Engineer: How does a small helical binder hold a surface where arginines sit among tyrosines and methionines? It has to accommodate positive charge while covering rings and greasy side chains, many of them on loops. That is the problem at this site on a metal-dependent transcriptional regulator from Alicyclobacillus.

The target sequence: MPFSPTQEDYLEAIWDLTMRHGYVRVKDVATTLEINSSAVSKMIEKLHKDGIVERRRYMGFRMTPDGYQRGQKLHERRTVIKAFLERMELDSSDTVHQTVEGVEHYVSDEVLNNMRHFLDFIQLHPQWWEQYRNWRKFDNVQNEDVQNDESFNP

The starting minibinder: MMYDFIMNSDDPKAKEARKLLSEIYAIAKKTKIGKEIFLEEMAALKAGDNAEHAIGRASRRLYIAGISEPDELFERLMEVLFV

A model of the two together, with the target as the first chain:
């Protein structure tokens, strides 16, 4: 069953907390997502019903093996999208973060695979990447020759 | 520093924590992956990382690796140190 964008945001927050702390508490998720604890508790109950998380006595809750695998997939998606956007050499990490947040839920497996293949390609072909970077720089100040040169038309 | 308390104190909580960690290690070291997980998180604790988090990560990483036998030992360890 696919997750809603809201559920994906929860899973990503839970994944991040799991990696750092090993367990997850309602208050930590609430702080991360900047929402009230009652909303978090309701979503945790839904995720528990779906077998994504389970409760512990002292350690709050933890991802089940299924929850862990699904969270890992979402994290890897976010990582690929972020890496792709970082190649754009944007002015700030806030722009990258906001863009990832805005698009990640709508990036299909097909789009993601192509983004990954592109990143692999430019890693293996740094001279191609430098040519592209130079072209991008000159596009902002492009002058006469782009493409009214009729001698160049076949 | 919590690492120094656990390893060097005569406090009954520290003694119980050492016993629990020894029991957890005995289980974890039965496999290469379990041993690596335990020692990595103990090294993080020694380096000054948050003890509750290092112990939590050890429990989670072992669980995901298929090593759930020490689950109750981890719960008792948390109770001894943090409740």
């Amino acid at each position: 069953m696919p997750f809603s964008p809201t559920q994906e945001d929860y899973l990503e927050a839970i994944w991040d907390l799991t990696m750092r702390h090993g367990y997850v508490r309602v208050k930590d998720v609430a702080t991360t997502l900047e929402i009230n604890s009652s909303a978090v508790s309701k979503m945790i109950e839904k995720l528990h019903k779906d077998g994504i998380v389970e409760r512990r006595r002292y350690m709050g809750f933890r991802m089940t093996p299924d929850g862990y695998q699904r969270g890992q997939k979402l994290h890897e998606r976010r990582t690929v999208i972020k890496a792709f956007l970082e190649r754009m050499e944007l002015d700030s990490s806030d722009t990258v973060h906001q863009t990832v947040e805005g698009v990640e839920h709508y990036v299909s497996d097909e789009v993601l695979n192509n983004m990954r293949h592109f990143l692999d390609f430019i890693q293996l072909h740094p001279q191609w990447w430098e040519q592209y970077r130079n072209w991008r720089k000159f596009d902002n100040v492009q002058n006469e020759d782009v493409q009214n040169d009729e001698s160049f038309n076949p | 520093m919590m690492y120094d308390f656990i390893m060097n104190s005569d406090d009954p909580k520290a003694k119980e924590a050492r016993k629990l960690l020894s029991e957890i290690y005995a289980i974890a070291k039965k496999t290469k992956i379990g041993k690596e997980i335990f020692l990595e998180e103990m090294a993080a604790l020694k380096a000054g990382d948050n003890a509750e988090h290092a112990i939590g990560r050890a429990s989670r990483r072992l669980y995901i690796a298929g090593i759930s036998e020490p689950d109750e030992l981890f719960e008792r360890l948390m109770e001894v140190l943090f409740v």

Analyst: The binder meets that surface mainly through helices 4 and 5. All structures and binding outcomes here are predictions, with no measurements behind them.

Engineer: Call the best design so far the template. The first trial puts phenylalanine in place of Met78 and lysine in place of Glu79, on binder helix 5. The methionine touches target Tyr23 and Met59, while the glutamate lies against target Tyr58 and hydrogen-bonds to it. Is this variant predicted to be a weaker or stronger partner?

Analyst: Stronger, the prediction suggests, and it becomes the template. Binder Phe78 keeps the old contacts and adds target Tyr58, while the lysine engages that tyrosine as the glutamate does. Hydrogen bonds also appear from binder His53, Ser59 and Glu75. Fuller aromatic packing may help, but the effects of the two replacements cannot be separated here.

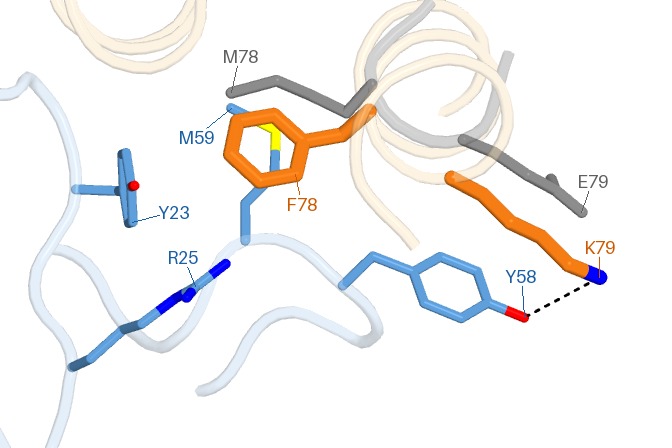
Phenylalanine in place of binder Met78 and lysine in place of Glu79, with old side chains gray, new ones orange, and target Tyr23, Arg25, Tyr58 and Met59 blue. In every panel, a dashed line is a polar contact in that particular model; only those that persist from model to model count as bonds in the text.

Engineer: On helix 4, binder Arg60 rests against target Thr18, Met19 and Gly22. How would you describe the impact of glutamate in its place?

Analyst: Positive for predicted binding, so it is carried forward. The glutamate retains target Thr18 and Gly22 but leaves Met19, and binder His53 regains a contact with target Tyr23 lost in the previous trial. No salt bridge appears, so the benefit may come from removing positive charge near an arginine-rich surface.

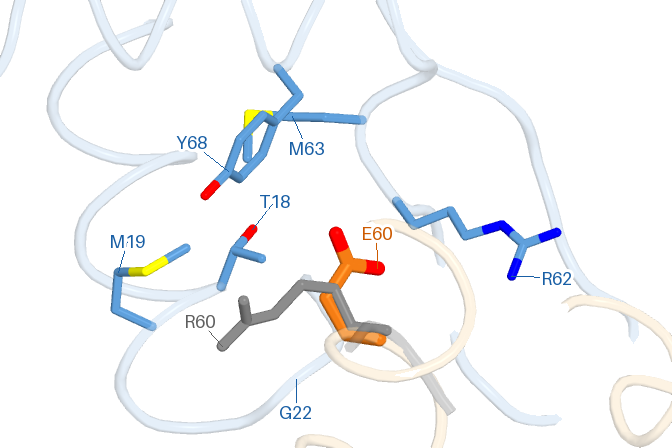
Glutamate in place of binder Arg60, with target Thr18, Met19, Gly22 and Arg62.

Engineer: Binder Glu52, also on helix 4, touches target Tyr23 and hydrogen-bonds to it. Does glutamine in its place give better modelled affinity than the template has?

Analyst: No, about equal predicted affinity, and the template stands. The amide preserves both interactions, which suggests that they need no negative charge.

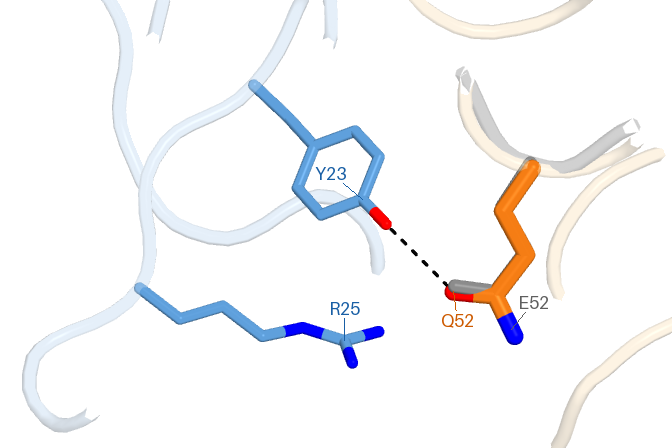
Glutamine in place of binder Glu52, with target Tyr23 and Arg25.

Engineer: Arginine in place of binder Glu52 reverses the charge beside target Tyr23. Is its predicted binding weaker than the template's?

Analyst: No, comparable binding is expected, and glutamate stays. Arginine still touches the tyrosine but loses the hydrogen bond, so that bond probably contributes little.

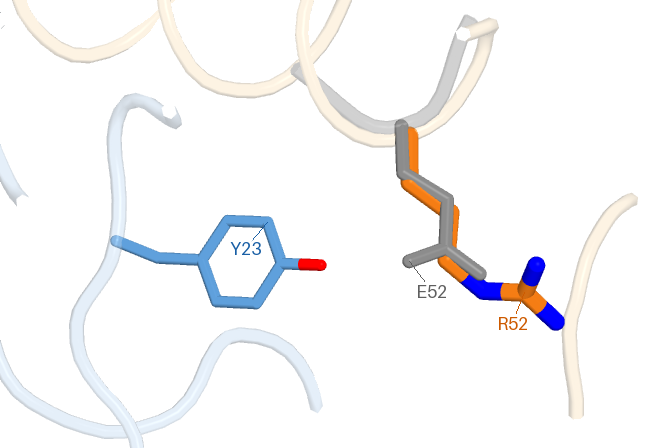
Arginine in place of binder Glu52, beside target Tyr23.

Engineer: Take tyrosine in place of binder Glu60, which contacts target Thr18 and Gly22. Is that modelled as a weaker or stronger partner?

Analyst: Stronger, it appears from the prediction, and this is the new template. The tyrosine keeps those contacts, reaches target Arg62, Met63 and Tyr68, and hydrogen-bonds to the Met63 backbone. Binder Arg57 also gains a backbone-to-backbone hydrogen bond with target His21. The likely advantage is a broad, uncharged ring that covers more surface while still offering a polar group.

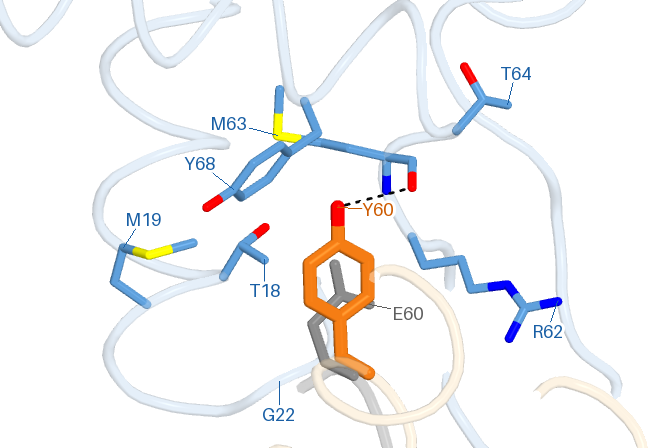
Tyrosine in place of binder Glu60, among target Thr18, Gly22, Arg62, Met63 and Tyr68.

Engineer: In this template, binder Glu52 has a salt bridge to target Arg25 besides its interactions with Tyr23. What is the impact of proline in its place?

Analyst: Most likely negligible for computed binding, so it is not adopted. Proline keeps only the packing against target Tyr23, and the new backbone bond from binder Arg57 disappears. Proline often disrupts helices, but this position seems to tolerate it.

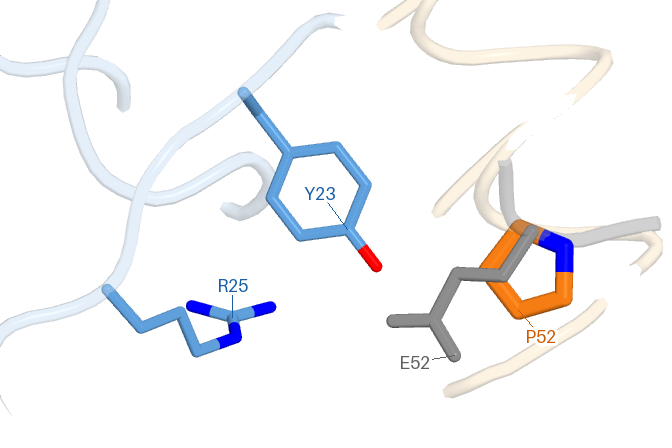
Proline in place of binder Glu52, with target Tyr23 and Arg25.

Engineer: Binder Lys79 lies along target Tyr58 and hydrogen-bonds to it. Does leucine in its place improve on the template's predicted affinity?

Analyst: No, modelled affinity is about equal, and lysine remains. Leucine meets the ring without a hydrogen bond, suggesting that nonpolar contact serves about as well.

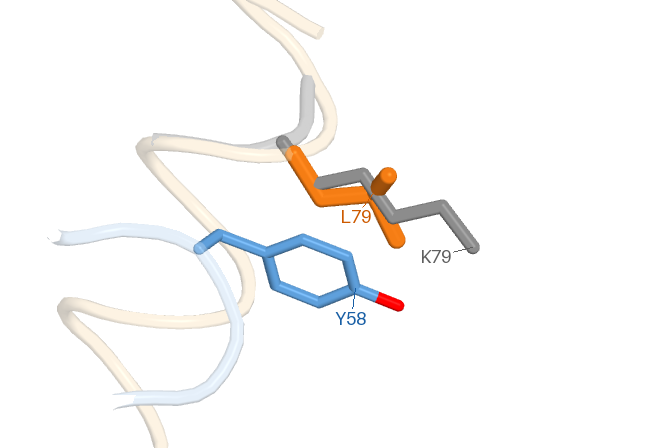
Leucine in place of binder Lys79, beside target Tyr58.

Engineer: Arginine in place of binder Glu52 comes up again, now with the glutamate engaging target Arg25 as well as Tyr23. Is the variant predicted to bind less well than the template?

Analyst: No, comparable binding is expected, leaving the template unchanged. Arginine touches target Tyr23, but the salt bridge and hydrogen bond go, as does binder His53's contact with that ring. Even the salt bridge seems dispensable, perhaps because water competes for the charges.

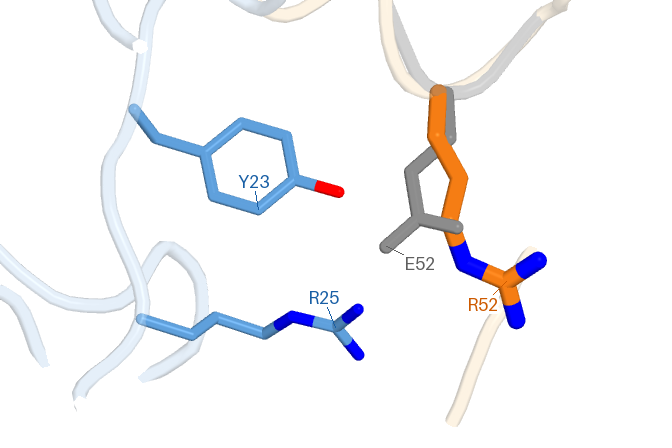
Arginine in place of binder Glu52, with target Tyr23 and Arg25.

Engineer: And glutamine in place of binder Glu52, starting from those same contacts with target Tyr23 and Arg25: is it expected to make a weaker or stronger partner?

Analyst: Apparently neither, as modelled, so glutamate stays. Glutamine keeps the packing and hydrogen bond and gives up only the salt bridge, again implying that charge matters little here.

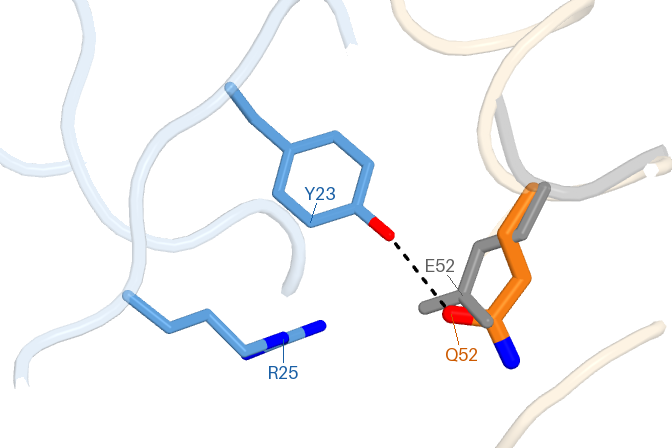
Glutamine in place of binder Glu52, near target Tyr23 and Arg25.

Engineer: The next trial puts tyrosine in place of Gly56 and asparagine in place of Ile64, on binder helix 4. The glycine just grazes target His21, Gly22, Tyr23 and Met59, and the isoleucine meets target Pro65 and Tyr68. How would you describe the impact?

Analyst: Strongly negative for predicted binding, and neither is kept. The tyrosine contacts target Gly22, Tyr23 and Met59 and hydrogen-bonds to the Phe61 backbone, while the asparagine retains only target Tyr68. Binder Glu52 loses target Tyr23, and binder Arg57 loses its bond to the target Arg20 backbone. A bulky ring may be displacing its neighbours where the chains approach closely, though the asparagine could share the blame.

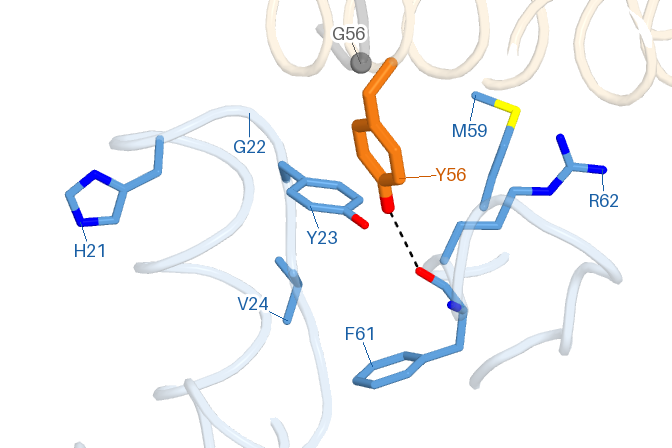
Tyrosine in place of binder Gly56, among target His21, Gly22, Tyr23, Met59 and Phe61.

Engineer: On the same binder helix, consider phenylalanine in place of Glu52 with tyrosine in place of Arg57. The glutamate engages target Tyr23 and Arg25. The arginine lies against target Arg20 and His21 and hydrogen-bonds to their backbones. Does the pair give better computed affinity than the template has?

Analyst: No, far poorer predicted affinity, so the template stands. Phenylalanine only touches target Tyr23. The new tyrosine shifts to target Met19, keeping the His21 backbone bond but losing Arg20, which binder His53 picks up. Binder Ser59 and Asp71 also lose a hydrogen bond and a salt bridge, respectively, to target Arg56. Since position 52 tolerates other replacements, losing binder Arg57 is the likelier cause, though no variant isolates it.

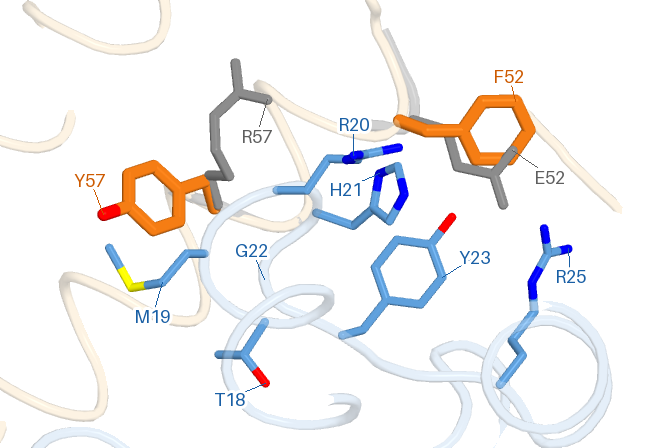
Tyrosine in place of binder Arg57 and phenylalanine in place of Glu52, with target Met19, Arg20, His21, Tyr23 and Arg25.

Engineer: On helix 5, binder Glu75 touches target Arg56, Arg57 and Met59, forms a salt bridge with that Arg56, and hydrogen-bonds to the target backbone at Arg57 and Tyr58. Does predicted binding weaken with leucine in its place?

Analyst: No, comparable binding is expected, and glutamate is retained. Leucine rests against target Arg56, Arg57 and Tyr58 without the polar bonds. Binder Asp71 loses its backbone bond to target Arg56, and binder Glu52 and His53 stop packing against target Tyr23. The contacts do not explain why these losses cost so little.

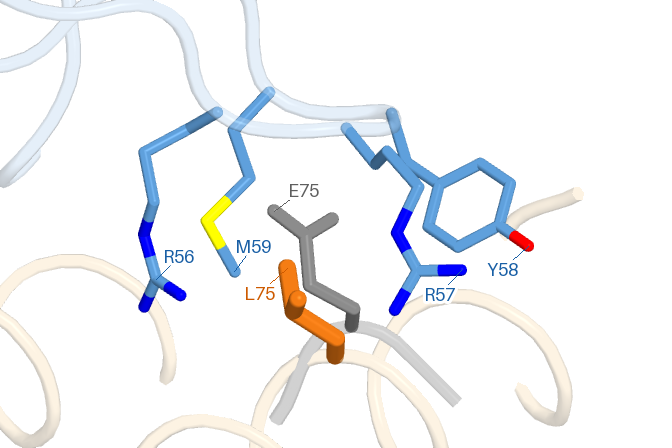
Leucine in place of binder Glu75, with target Arg56, Arg57, Tyr58 and Met59.

Engineer: Now tyrosine in place of binder Gly56 comes with leucine in place of Ile64. As before, the glycine skims the target around Gly22, and the isoleucine meets target Pro65 and Tyr68. Is this modelled as a weaker or stronger partner?

Analyst: Much weaker, the prediction indicates, and both are dropped. The tyrosine makes the same contacts as in the earlier pairing, leucine keeps only target Tyr68, and binder Arg57 loses target Arg20 and its backbone bond to His21. Both pairings share the tyrosine, which points to crowding at binder position 56.

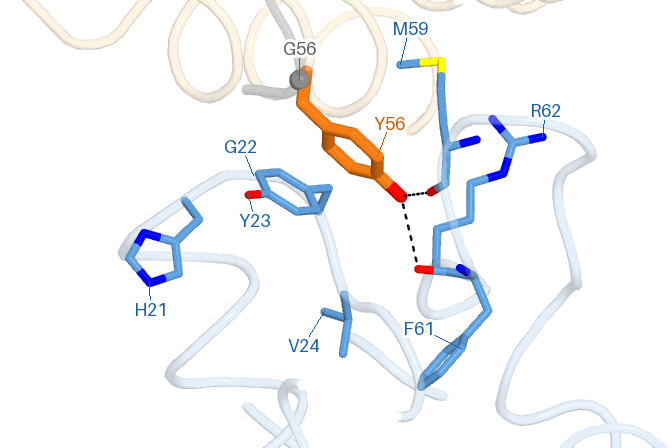
Tyrosine in place of binder Gly56, with target Gly22, Tyr23, Met59 and Phe61.

Engineer: Binder His53, on helix 4, touches target His21 and Tyr23 and hydrogen-bonds to the former. What impact does phenylalanine in its place have?

Analyst: Most likely a negligible one on predicted binding, so histidine stays. Phenylalanine touches both rings without the hydrogen bond, and binder Lys79 loses its bond to target Tyr58. Ring contact may be what this position mainly supplies.

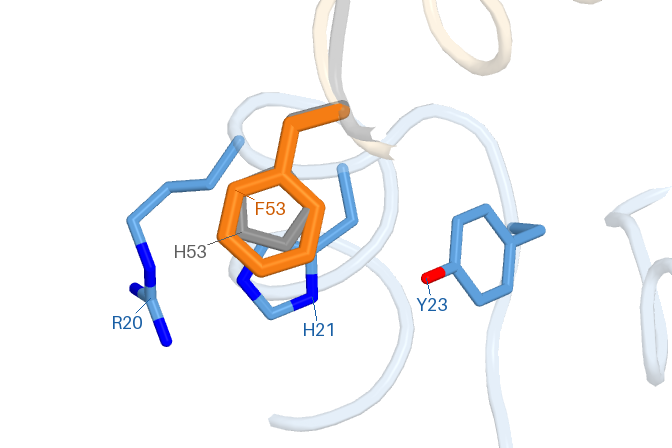
Phenylalanine in place of binder His53, with target Arg20, His21 and Tyr23.

Engineer: Binder Phe78 contacts target Tyr23, Tyr58 and Met59, and binder Lys79 touches and bonds to that Tyr58. Does tyrosine in place of Phe78, with glutamate in place of Lys79, give better predicted affinity?

Analyst: No, about equal computed affinity, and the template holds. Both keep their predecessors' contacts, and the tyrosine adds a hydrogen bond to target Arg25, while binder Glu52 and His53 lose target Tyr23. That glutamate can return at little apparent cost hints that the ring at 78 matters more in the first trial's gain.

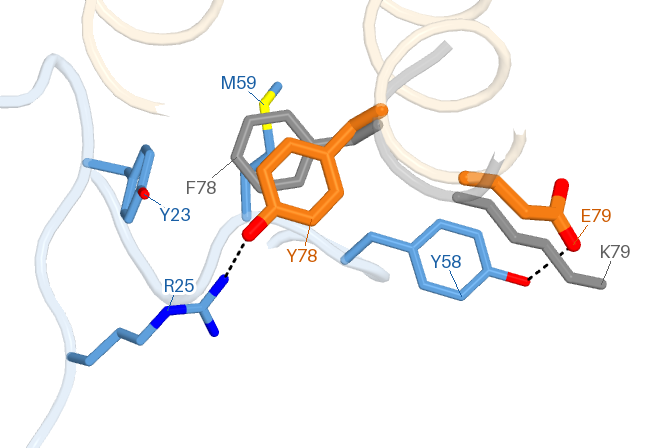
Tyrosine in place of binder Phe78 and glutamate in place of Lys79, with target Tyr23, Arg25, Tyr58 and Met59.

Engineer: What about glutamine in place of binder Ile64 alone, where isoleucine meets target Pro65 and Tyr68? Is that variant predicted to bind less well?

Analyst: No, similar binding is expected, and isoleucine remains. Glutamine touches only target Tyr68, which binder Tyr60 loses, and binder Ser59 and Asp71 give up polar links to target Arg56. This tolerance supports the inference that the large losses in the pairings come from tyrosine at binder position 56.

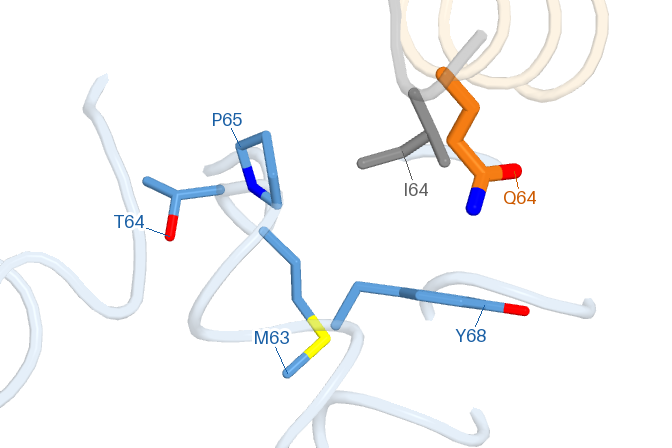
Glutamine in place of binder Ile64, with target Met63, Thr64, Pro65 and Tyr68.

Engineer: Aspartate in place of binder Glu75 shortens the side chain that pairs with target Arg56 and bonds to the adjoining loop backbone. Is that expected to be a weaker or stronger partner?

Analyst: Apparently neither, by prediction, so the template is unchanged. Aspartate keeps the salt bridge and touches target Tyr58 but lacks the backbone bonds. Binder Asp71 loses its bridge to target Arg56, and binder Lys79 its bond to target Tyr58. As with leucine, the backbone bonds seem optional.

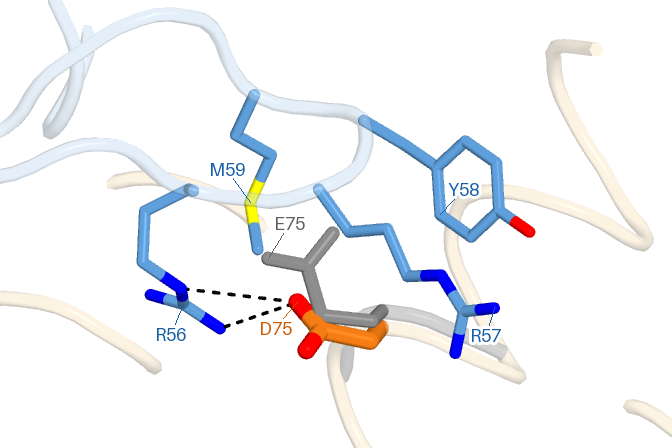
Aspartate in place of binder Glu75, with target Arg56, Arg57, Tyr58 and Met59.

Engineer: How would you describe the impact of tryptophan in place of binder Phe78, which sits against target Tyr23, Tyr58 and Met59?

Analyst: Negligible for modelled binding, most likely, and phenylalanine stays. Tryptophan has the same neighbours and adds a hydrogen bond to the target Tyr58 backbone. The smaller ring may already cover the useful surface.

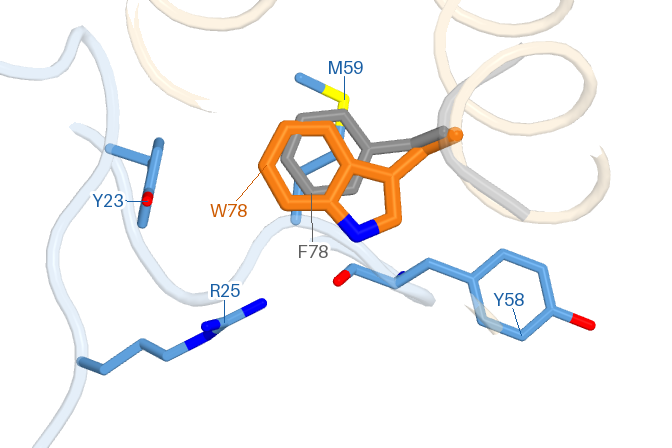
Tryptophan in place of binder Phe78, among target Tyr23, Arg25, Tyr58 and Met59.

Engineer: Does tyrosine in place of binder Lys79, which touches and hydrogen-bonds to target Tyr58, give better modelled affinity than the template has?

Analyst: No, about equal predicted affinity, so lysine is kept. Tyrosine preserves the contact without the bond. Every residue tried here touches target Tyr58, which may explain the tolerance.

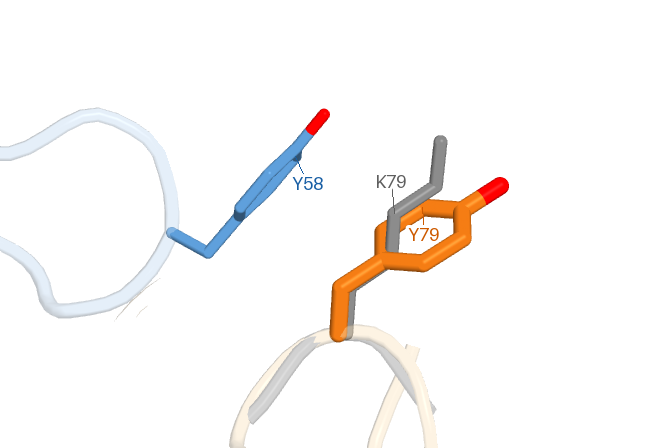
Tyrosine in place of binder Lys79, beside target Tyr58.

Engineer: Which design comes out best overall?

Analyst: The one with tyrosine in place of Arg60, phenylalanine in place of Met78 and lysine in place of Glu79. It is predicted to bind far better than the start, and its interface is modelled with confidence.

Its sequence: MMYDFIMNSDDPKAKEARKLLSEIYAIAKKTKIGKEIFLEEMAALKAGDNAEHAIGRASYRLYIAGISEPDELFERLFKVLFV

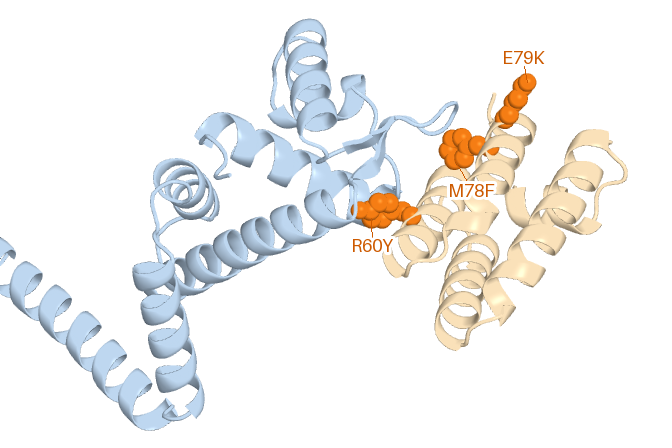
The whole final complex, with the target pale blue, the binder pale orange, and side chains that differ from the start as orange spheres.

Engineer: So what does this target want from a binder?

Analyst: The predictions favor aromatic side chains at binder positions 60 and 78. The clearest case is Tyr60, spanning target Thr18, Arg62 and Tyr68 and bonding to the Met63 backbone. At 78, phenylalanine, tyrosine or tryptophan suits target Tyr23, Tyr58 and Met59.

Binder positions 52, 53, 64, 75 and 79 accept other chemistry with little predicted change. Binder Ser59, Tyr63 and Asp71 supply polar contacts and Val83 touches target Tyr58, but their importance is untested.

The predictions also favor keeping binder Gly56 small and binder Arg57 against target Arg20 and His21, although that evidence comes from paired replacements. They argue against a bulky ring at either position, even one that makes new contacts of its own.